Student: The target is an integral membrane protein from Actinomycetes, possibly just one domain of it: MAAWGLLAAWTLHDAEELATMASWAREHRAELTERFPWIPEGVWELDQRHVTVAIGLMGALVASAAASGPKSALYRAAVASFGVHGVIHLAQAAAMRGYTPGAVTAPLVVIPYSVWAWRRLEDRRLPAWSWLLLPLALGGVHAAAHVLTKPRDRHF

The starting antibody Fv, numbered sequentially along each chain, is: VH: EVQLVQSGAEVKKPGASVKVSCEASGYQQNYRYLNWVRQATGQGPEWMGWMDTKDDPPGYAQKFQGRVTLTGDTSISTAYMELSSLRSEDTAVYYCARLYYEVEGRFIQIRRLWGRGTLVTVSS VL: DIVMTQSPSILSASVGDRVTITCRASQTFWFIDAWYQQKPAEAPKLLIYKANGKESGVPSRFSGSGSGTEFTLTISSLQPDDFGIYYCQQDAFLPKNFGQGTKVEIK

This is the structural model for those sequences.
Amino acid sequence: MAAWGLLAAWTLHDAEELATMASWAREHRAELTERFPWIPEGVWELDQRHVTVAIGLMGALVASAAASGPKSALYRAAVASFGVHGVIHLAQAAAMRGYTPGAVTAPLVVIPYSVWAWRRLEDRRLPAWSWLLLPLALGGVHAAAHVLTKPRDRHF
Amino acid sequence: EVQLVQSGAEVKKPGASVKVSCEASGYQQNYRYLNWVRQATGQGPEWMGWMDTKDDPPGYAQKFQGRVTLTGDTSISTAYMELSSLRSEDTAVYYCARLYYEVEGRFIQIRRLWGRGTLVTVSS
Amino acid sequence: DIVMTQSPSILSASVGDRVTITCRASQTFWFIDAWYQQKPAEAPKLLIYKANGKESGVPSRFSGSGSGTEFTLTISSLQPDDFGIYYCQQDAFLPKNFGQGTKVEIK
């Protein structure tokens, strides 16, 4: 009984990232390290298992926001975060002067849905915590994915 | 007891503007989530827009965007709907109403109050 | 905009009949629907909210159901006071459009 549009848009975006992020990150790790030396090199190590787990966890979070309905503060914050996320993908592609994961669905799906939904919300006020939603969600999802995909030391 | 008291019927010429008032009377005077709906004879209701008399901007139906202005004065618990560039097809009864809505934390404000309506007739 | 389309436009029925009015939304995935009854020269009166929630004071013979794009109002046993025009309304996103109406009249 959720706002299927938000979940559907995230699913298309997640499908692009699932298909492209691990290989893209592997192919561009040296460039990213040289261009952003202040960022720890391990940040760019995103294998397919990590990406799959992170996308699954993010999908669950988006599904929770969609289930809360278009009248809830959580849904409003999620729509705003989704739009900001899309703009960030466009900025990433511009900075890299080429394709980056999510660069196709951001202008075709993510941003159009976010604008469509935002213009139709009955209440557009955002609570103060909404500004932290995207960074904490992304950070938390990736941290959890790292823990869940970490190899066991003593297995063999 | 809360009532929504609307201003009286108006007759206007094409091209003019009309401003309809809606006053909440009774014990509770705080206006929130007030909607405007119009209905021409023999037709269904048509949602025009809504407002919260707090600092939030009003929402308008696209059909009326640019011609309708919703305002309010919380000191006298009164909301206003102004419709400009009137045409003969704007002849209708205009209602202010609290409609069903859900507010933060799944609280449901179910107090459904409709004003009695204000007939606006646009004729040459 | 989400357009609501009602069927039938006119429903002729006898006292005691079970009647069903259907409202179809132009977009999928939403379940927030309201139903109103309107008598001549009166403002619309809310019957059903959130597709199946019954407003205070509404007789038990009225019920609402539906999800996605299709919503129904059912009157289990039509009474003389139930003749009039019924409207659905979507209440999820702006604009909060109404259906075109269903007139319920005596057969």
């Amino acid at each position: 009984m959720a706002a299927w549009g938000l979940l559907a848009a995230w699913t298309l975006h997640d499908a692009e990232e699932l298909a492209t992020m691990a290989s893209w990150a592997r192919e561009h790790r040296a460039e990213l390290t040289e261009r952003f030396p202040w960022i720890p090199e391990g940040v760019w190590e995103l294998d397919q298992r990590h990406v799959t787990v992170a996308i699954g966890l993010m999908g669950a979070l988006v599904a929770s926001a969609a289930a809360s309905g278009p009248k809830s503060a959580l849904y409003r914050a999620a729509v705003a975060s989704f739009g900001v996320h899309g703009v960030i993908h466009l900025a990433q592609a511009a900075a890299m002067r080429g394709y980056t994961p999510g660069a196709v669905t951001a202008p075709l799906v993510v941003i159009p849905y976010s604008v469509w939904a935002w213009r139709r919300l009955e209440d557009r006020r955002l609570p103060a915590w909404s500004w932290l939603l995207l960074p904490l969600a992304l950070g938390g999802v990736h941290a959890a994915a790292h823990v869940l995909t970490k190899p066991r030391d003593r297995h063999f | 007891e809360v009532q929504l008291v609307q201003s009286g019927a108006e007759v206007k010429k094409p091209g003019a503007s009309v401003k309809v008032s809606c006053e909440a009377s009774g014990y509770q005077q705080n206006y929130r989530y007030l909607n405007w709906v119009r209905q021409a004879t023999g037709q269904g209701p048509e949602w025009m827009g809504w407002m919260d008399t707090k600092d939030d901007p009003p929402g308008y139906a696209q059909k009326f965007q640019g011609r309708v202005t919703l305002t309010g004065d919380t000191s006298i618990s009164t909301a206003y709907m102004e419709l400009s560039s009137l045409r003969s097809e704007d002849t209708a009864v205009y209602y202010c109403a609290r409609l069903y809505y859900e507010v933060e934390g799944r609280f449901i404000q179910i107090r459904r109050l409709w004003g009695r309506g204000t007939l606006v007739t646009v004729s040459s | 905009d989400i357009v609501m389309t009602q069927s039938p436009s006119i429903l002729s029925a006898s006292v005691g009949d079970r009647v069903t009015i259907t409202c179809r939304a132009s977009q999928t995935f939403w379940f927030i629907d309201a139903w109103y009854q309107q008598k001549p020269a009166e403002a619309p009166k809310l019957l059903i909210y959130k597709a199946n929630g019954k407003e205070s004071g509404v007789p038990s013979r009225f019920s609402g159901s539906g999800s996605g794009t299709e919503f129904t109002l059912t009157i289990s046993s039509l009474q003389p006071d139930d003749f009039g025009i019924y409207y659905c309304q979507q209440d999820a996103f702006l604009p909060k459009n109404f259906g075109q109406g269903t007139k319920v009249e005596i057969k």

Tutor: Every structure and binding outcome here comes from computation, not measurement.

Student: Does L:p.Gln27Asn + L:p.Leu94Asn improve complementarity with the target?

Tutor: No, predicted binding worsens sharply, and no reliable complex emerges. Light-chain L:Gln27 only grazed target Trp116, but L:Leu94 in CDR-L3 packed against target Arg120, Leu121 and Glu122, with a backbone hydrogen bond to Arg120. Polar asparagine may replace that packing poorly. From here on, residues without L: or the heavy-chain prefix H: are the target's.

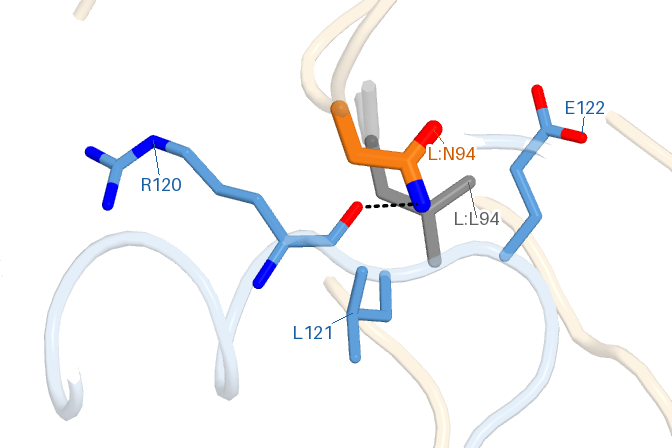
L:p.Leu94Asn beside Arg120, Leu121 and Glu122, with the old side chain gray, the new one orange and target residues blue. Each close-up shows one of several predicted models, with close polar atoms joined by dashes; the discussion ignores those that don't recur across predictions.

Student: Is L:p.Phe29Trp + L:p.Leu94Tyr a help, a hindrance or neither?

Tutor: A major predicted hindrance, with no dependable pose. L:Phe29 in CDR-L1 rested on Trp4. Both replacements are bulkier, so crowding at either site is plausible.

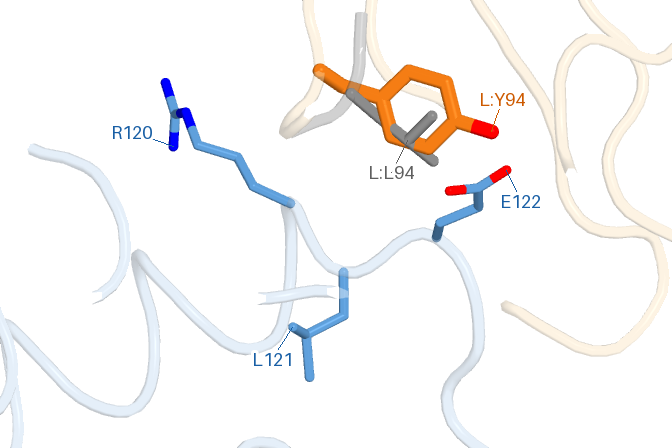
L:p.Leu94Tyr beside Arg120, Leu121 and Glu122.

Student: Does H:p.Asp56Lys + L:p.Lys96Pro hurt binding?

Tutor: Yes, badly, in the prediction, and the binder cannot be placed with confidence. H:Asp56 in CDR-H2 formed a salt bridge with Arg125, and L:Lys96 in CDR-L3 formed one with Glu122. The edits remove both pairings, and proline might also distort the loop.

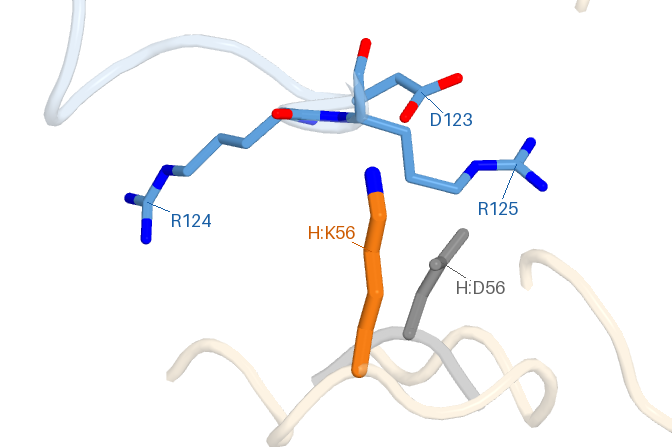
H:p.Asp56Lys beside Asp123, Arg124 and Arg125.

Student: Does L:p.Phe29Ile + L:p.Leu94Tyr make a better or a worse binder?

Tutor: A far worse predicted binder, again without a reliable pose. Tyrosine at L:94 has now fared badly with both a larger and a smaller residue at L:29. That casts suspicion on losing the leucine, though both variants also give up the phenylalanine that met Trp4.

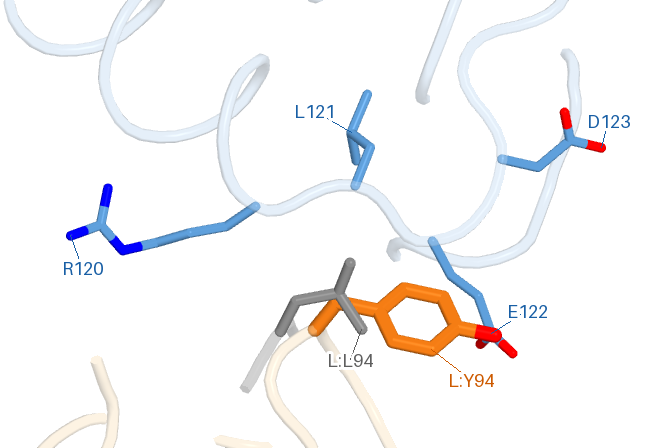
L:p.Leu94Tyr beside the stretch from Arg120 to Asp123.

Student: What is the expected outcome of L:p.Thr28Asp + L:p.Trp30Tyr?

Tutor: Probably improved binding, so this variant becomes the current lead. In CDR-L1, L:Thr28 had no consistent contact, whereas L:Asp28 packs on Ala3. L:Tyr30 keeps tryptophan's contacts with Ala3 and Pro70, adds Trp4 and Gly69, and hydrogen-bonds to the Ala66 backbone. A slimmer ring with a hydroxyl may suit these small residues and their accessible backbone, though neither edit is tested alone. Elsewhere, H:Tyr33 gains a hydrogen bond to Arg125, while L:Phe29 leaves Trp4 and L:Phe93 leaves Tyr75.

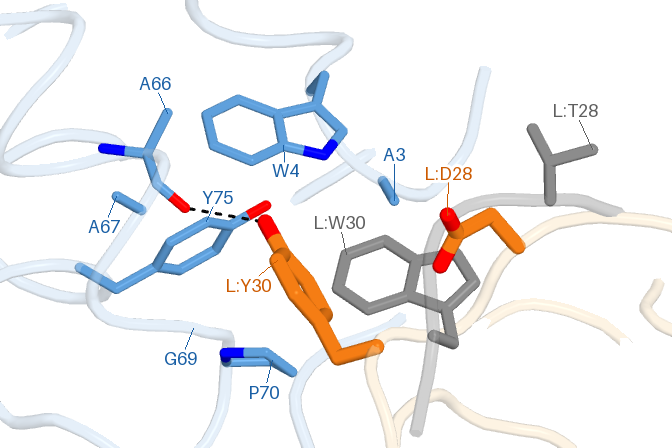
L:p.Thr28Asp and L:p.Trp30Tyr beside Ala3, Trp4, Ala66, Gly69 and Pro70.

Student: Does H:p.Phe107Tyr + L:p.Lys96Ile improve the fit over the current lead?

Tutor: No, computed binding is much worse, with no trustworthy pose. H:Phe107 in CDR-H3 had no stable target contact, so the likelier cause is L:Lys96. Isoleucine, like proline, cannot form its salt bridge with Glu122.

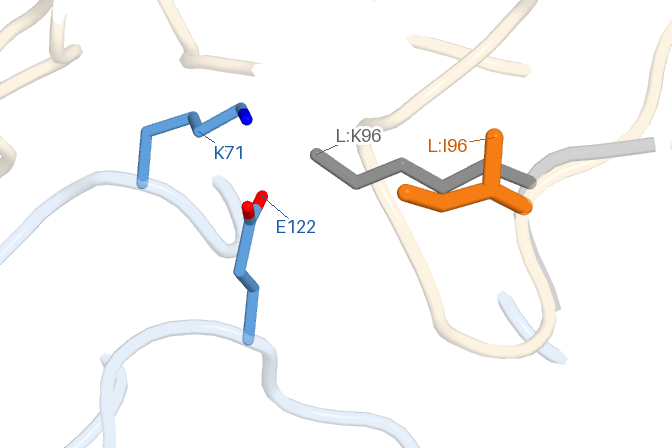
L:p.Lys96Ile beside Lys71 and Glu122.

Student: What is your verdict on H:p.Tyr101Arg + L:p.Tyr30Ile?

Tutor: A hindrance, by prediction. L:Ile30 merely brushes Met1 and Ala2, giving up tyrosine's broad packing and its bond to Ala66. L:Gln27 also loses a hydrogen bond to the Ala2 backbone. In CDR-H3, H:Tyr101 only skimmed Lys71 and Glu122, and the arginine puts positive charge near Arg125. Lost packing and repulsion could both contribute.

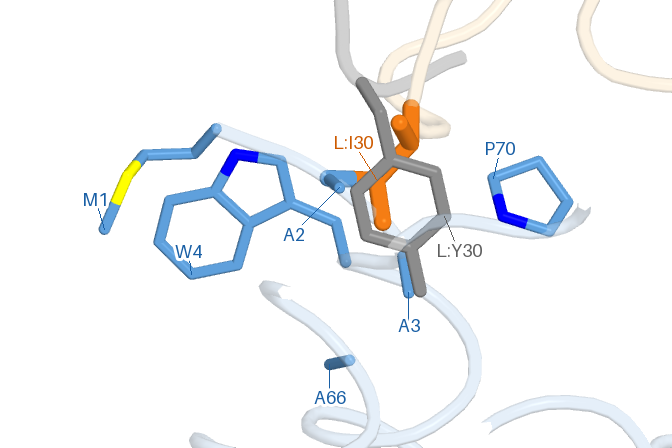
L:p.Tyr30Ile beside Met1, Ala2, Ala3, Trp4, Ala66 and Pro70.

Student: Does H:p.Pro57Thr + L:p.Leu94His harm binding?

Tutor: Yes, modelled binding drops. L:His94 keeps the backbone bond to Arg120 and packs on Arg120 and Glu122, but no longer on Leu121, suggesting that leucine fits this spot more fully. In CDR-H2, the threonine loses proline's faint touch on Arg124, and H:Trp50 shifts from Glu122 to Arg124.

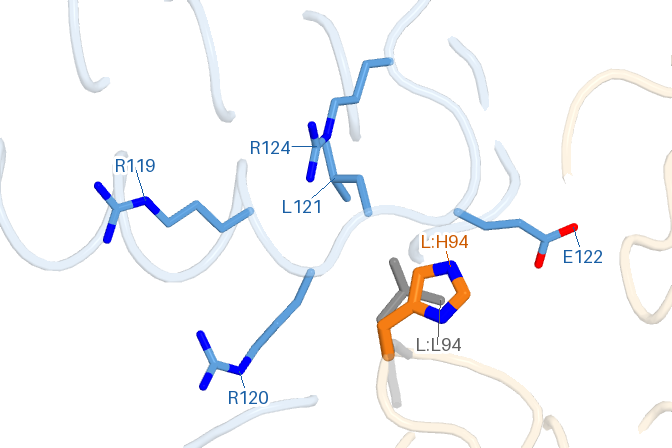
L:p.Leu94His beside Arg120, Leu121, Glu122 and Arg124.

Student: Is the binder better or worse with H:p.Tyr33Ser + L:p.Ala92His?

Tutor: Worse, the prediction says. In CDR-H1, short H:Ser33 loses tyrosine's hydrogen bond to Arg125 and scarcely reaches Glu122. L:His92 packs on Pro70, which alanine only grazed, but L:Tyr30 loses Pro70 and L:Ile32 loses Lys71. The histidine may be displacing useful neighbours.

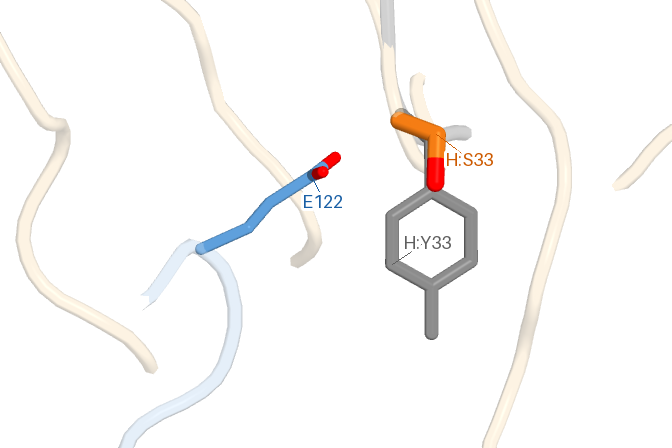
H:p.Tyr33Ser beside Glu122.

Student: What should I expect from L:p.Tyr30Ile + L:p.Asp91Ser?

Tutor: Probably greatly diminished binding, and no convincing pose. Besides removing the tyrosine again, this takes away L:Asp91 in CDR-L3, which held Lys71 through a salt bridge and a hydrogen bond involving backbone. The earlier L:Ile30 variant retained a pose, hinting that the aspartate matters, although the partner edits differ.

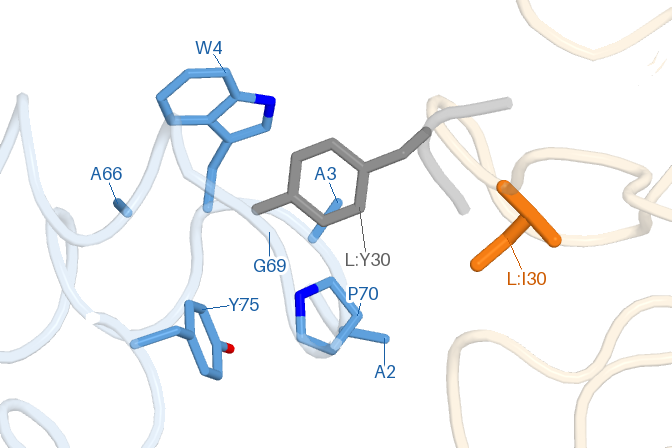
L:p.Tyr30Ile beside Ala3, Trp4, Ala66, Gly69 and Pro70.

Student: Does H:p.Tyr101Trp + L:p.Phe93Arg improve complementarity?

Tutor: No, predicted binding falls steeply and the placement is uncertain. L:Phe93 in CDR-L3 lay against Ala2, Ala3, Pro70 and Arg120. Arginine would bring charge into a largely nonpolar patch beside another arginine. The larger ring at H:101 might also crowd Lys71 and Glu122.

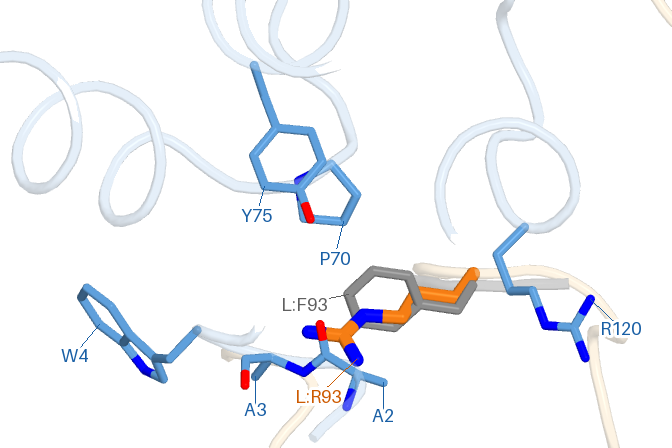
L:p.Phe93Arg beside Ala2, Ala3, Pro70 and Arg120.

Student: Does H:p.Val103Phe + L:p.Leu94Phe help or hinder?

Tutor: It is predicted to hinder severely, leaving no reliable complex. H:Val103 in CDR-H3 packed on Lys71, and a ring may be too large there. At L:94, even a nonpolar substitute fares badly, so leucine's shape may matter as well as its hydrophobicity.

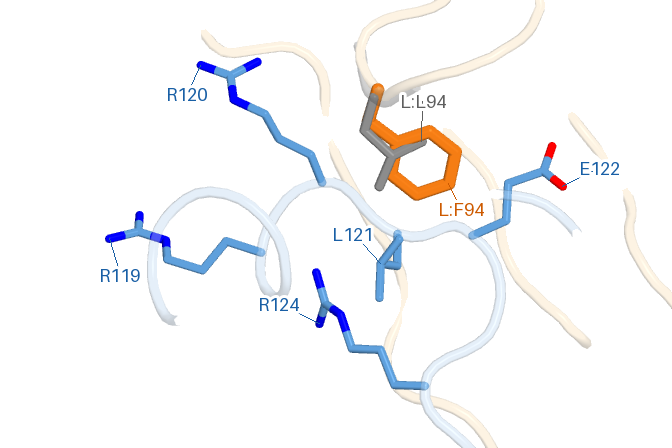
L:p.Leu94Phe beside Arg120, Leu121 and Glu122.

Student: Does L:p.Phe29Val + L:p.Ile32Asn hurt binding?

Tutor: No, it is predicted to help, and both edits join the current lead. Their own contacts don't explain why: neither residue at L:29 steadily touches the target, and L:Asn32 packs on Lys71 as isoleucine did. CDR-L1 may settle differently, since L:Asp28 now packs on and hydrogen-bonds to Trp4, which L:Tyr30 releases. The gain comes despite losing the H:Tyr33 bond to Arg125 and the L:Asp91 salt bridge.

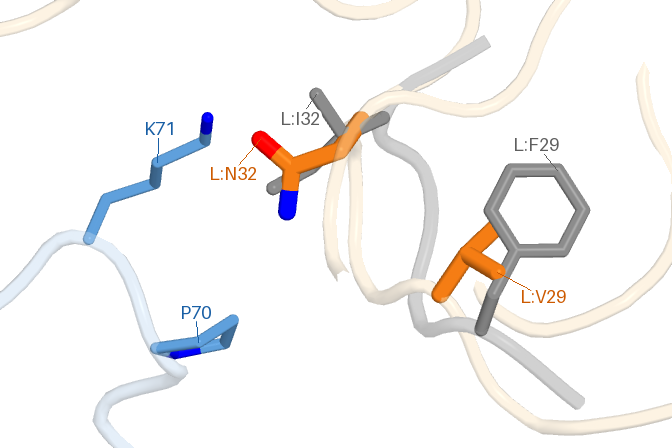
L:p.Phe29Val and L:p.Ile32Asn with Pro70 and Lys71.

Student: Does H:p.Asp56Tyr + L:p.Phe93Tyr yield a better or a worse binder?

Tutor: A worse one, as modelled. H:Asp56 has no lasting contact in the current lead, while H:Tyr56 packs on Arg125 and bonds to the backbone of Glu122 and Arg124. However, L:Tyr93 loses phenylalanine's packing on Tyr75 and Arg120. It gains a hydrogen bond to the Ala3 backbone, while L:Tyr30 loses its own bond there and its packing on Ala66. Those losses may outweigh the new bonds.

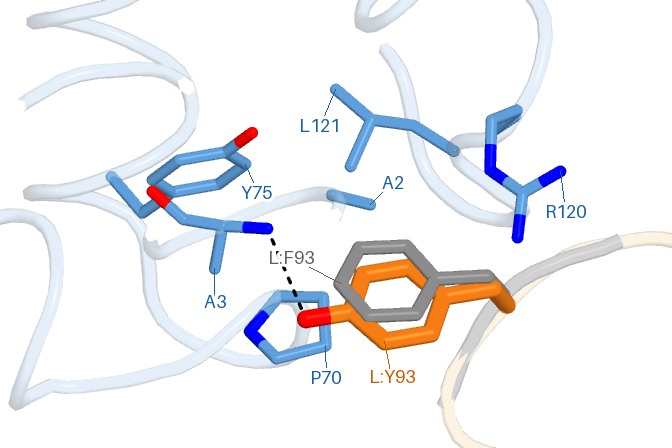
L:p.Phe93Tyr beside Ala2, Ala3, Pro70, Tyr75 and Arg120.

Student: What outcome is expected for L:p.Asp91Tyr + L:p.Ala92Asp?

Tutor: Probably much weaker binding, with no credible pose. L:Asp91 still had its backbone hydrogen bond with Lys71, and L:Ala92 lightly touched Pro70 and Lys71. Added bulk and a relocated charge may upset this close approach.

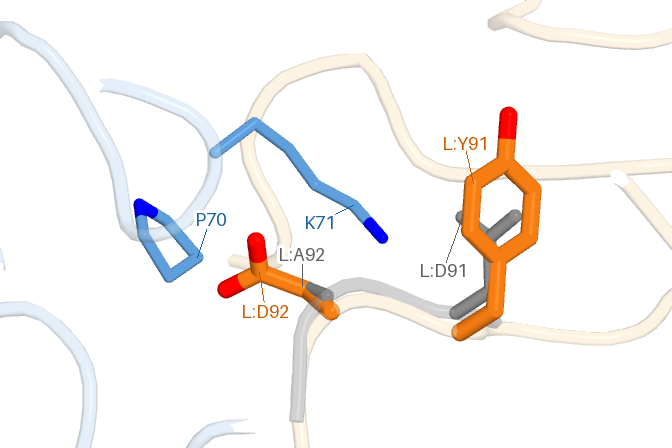
L:p.Asp91Tyr and L:p.Ala92Asp beside Pro70 and Lys71.

Student: Which design is best overall?

Tutor: The one carrying L:p.Thr28Asp + L:p.Phe29Val + L:p.Trp30Tyr + L:p.Ile32Asn. Its predicted binding is far better than the starting design's, with moderate confidence in the interface: VH: EVQLVQSGAEVKKPGASVKVSCEASGYQQNYRYLNWVRQATGQGPEWMGWMDTKDDPPGYAQKFQGRVTLTGDTSISTAYMELSSLRSEDTAVYYCARLYYEVEGRFIQIRRLWGRGTLVTVSS VL: DIVMTQSPSILSASVGDRVTITCRASQDVYFNDAWYQQKPAEAPKLLIYKANGKESGVPSRFSGSGSGTEFTLTISSLQPDDFGIYYCQQDAFLPKNFGQGTKVEIK

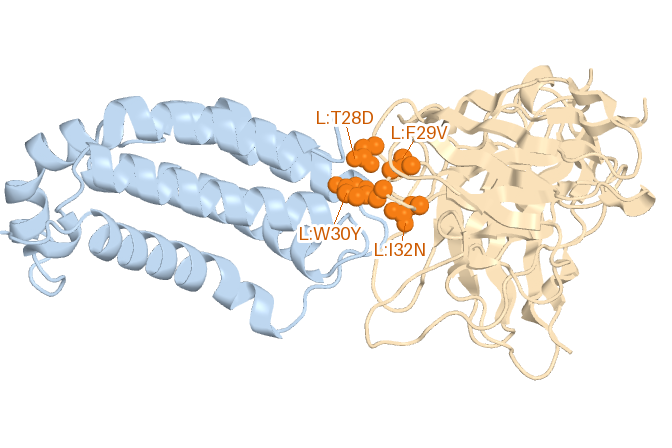
The whole final complex, with the target pale blue, the binder pale orange and the side chains that differ from the start as orange spheres.

Student: What does this target want from a binder?

Tutor: The predictions favor an interface carried mainly by the light chain, though paired edits leave each position's role an inference. In CDR-L1, they favor aspartate at L:28 against Ala3 and Trp4, and tyrosine at L:30, packing on Ala3, Ala66, Ala67, Gly69 and Pro70 while bonding to target backbone. Valine at L:29 and asparagine at L:32 do well together.

In CDR-L3, they favor aspartate at L:91 by Lys71, a small residue at L:92, a nonpolar phenylalanine ring at L:93, leucine at L:94 along Arg120 to Glu122, and positive lysine at L:96 paired with Glu122. H:Trp50 and H:Tyr101 add packing on Glu122, and H:Glu102 on Lys71.

They disfavor polar or aromatic substitutes at L:94, losing the charge at L:96, isoleucine at L:30, crowding around Pro70 and Lys71, new positive charge beside Arg120 or Arg125, and hydrogen bonds gained at the expense of established packing.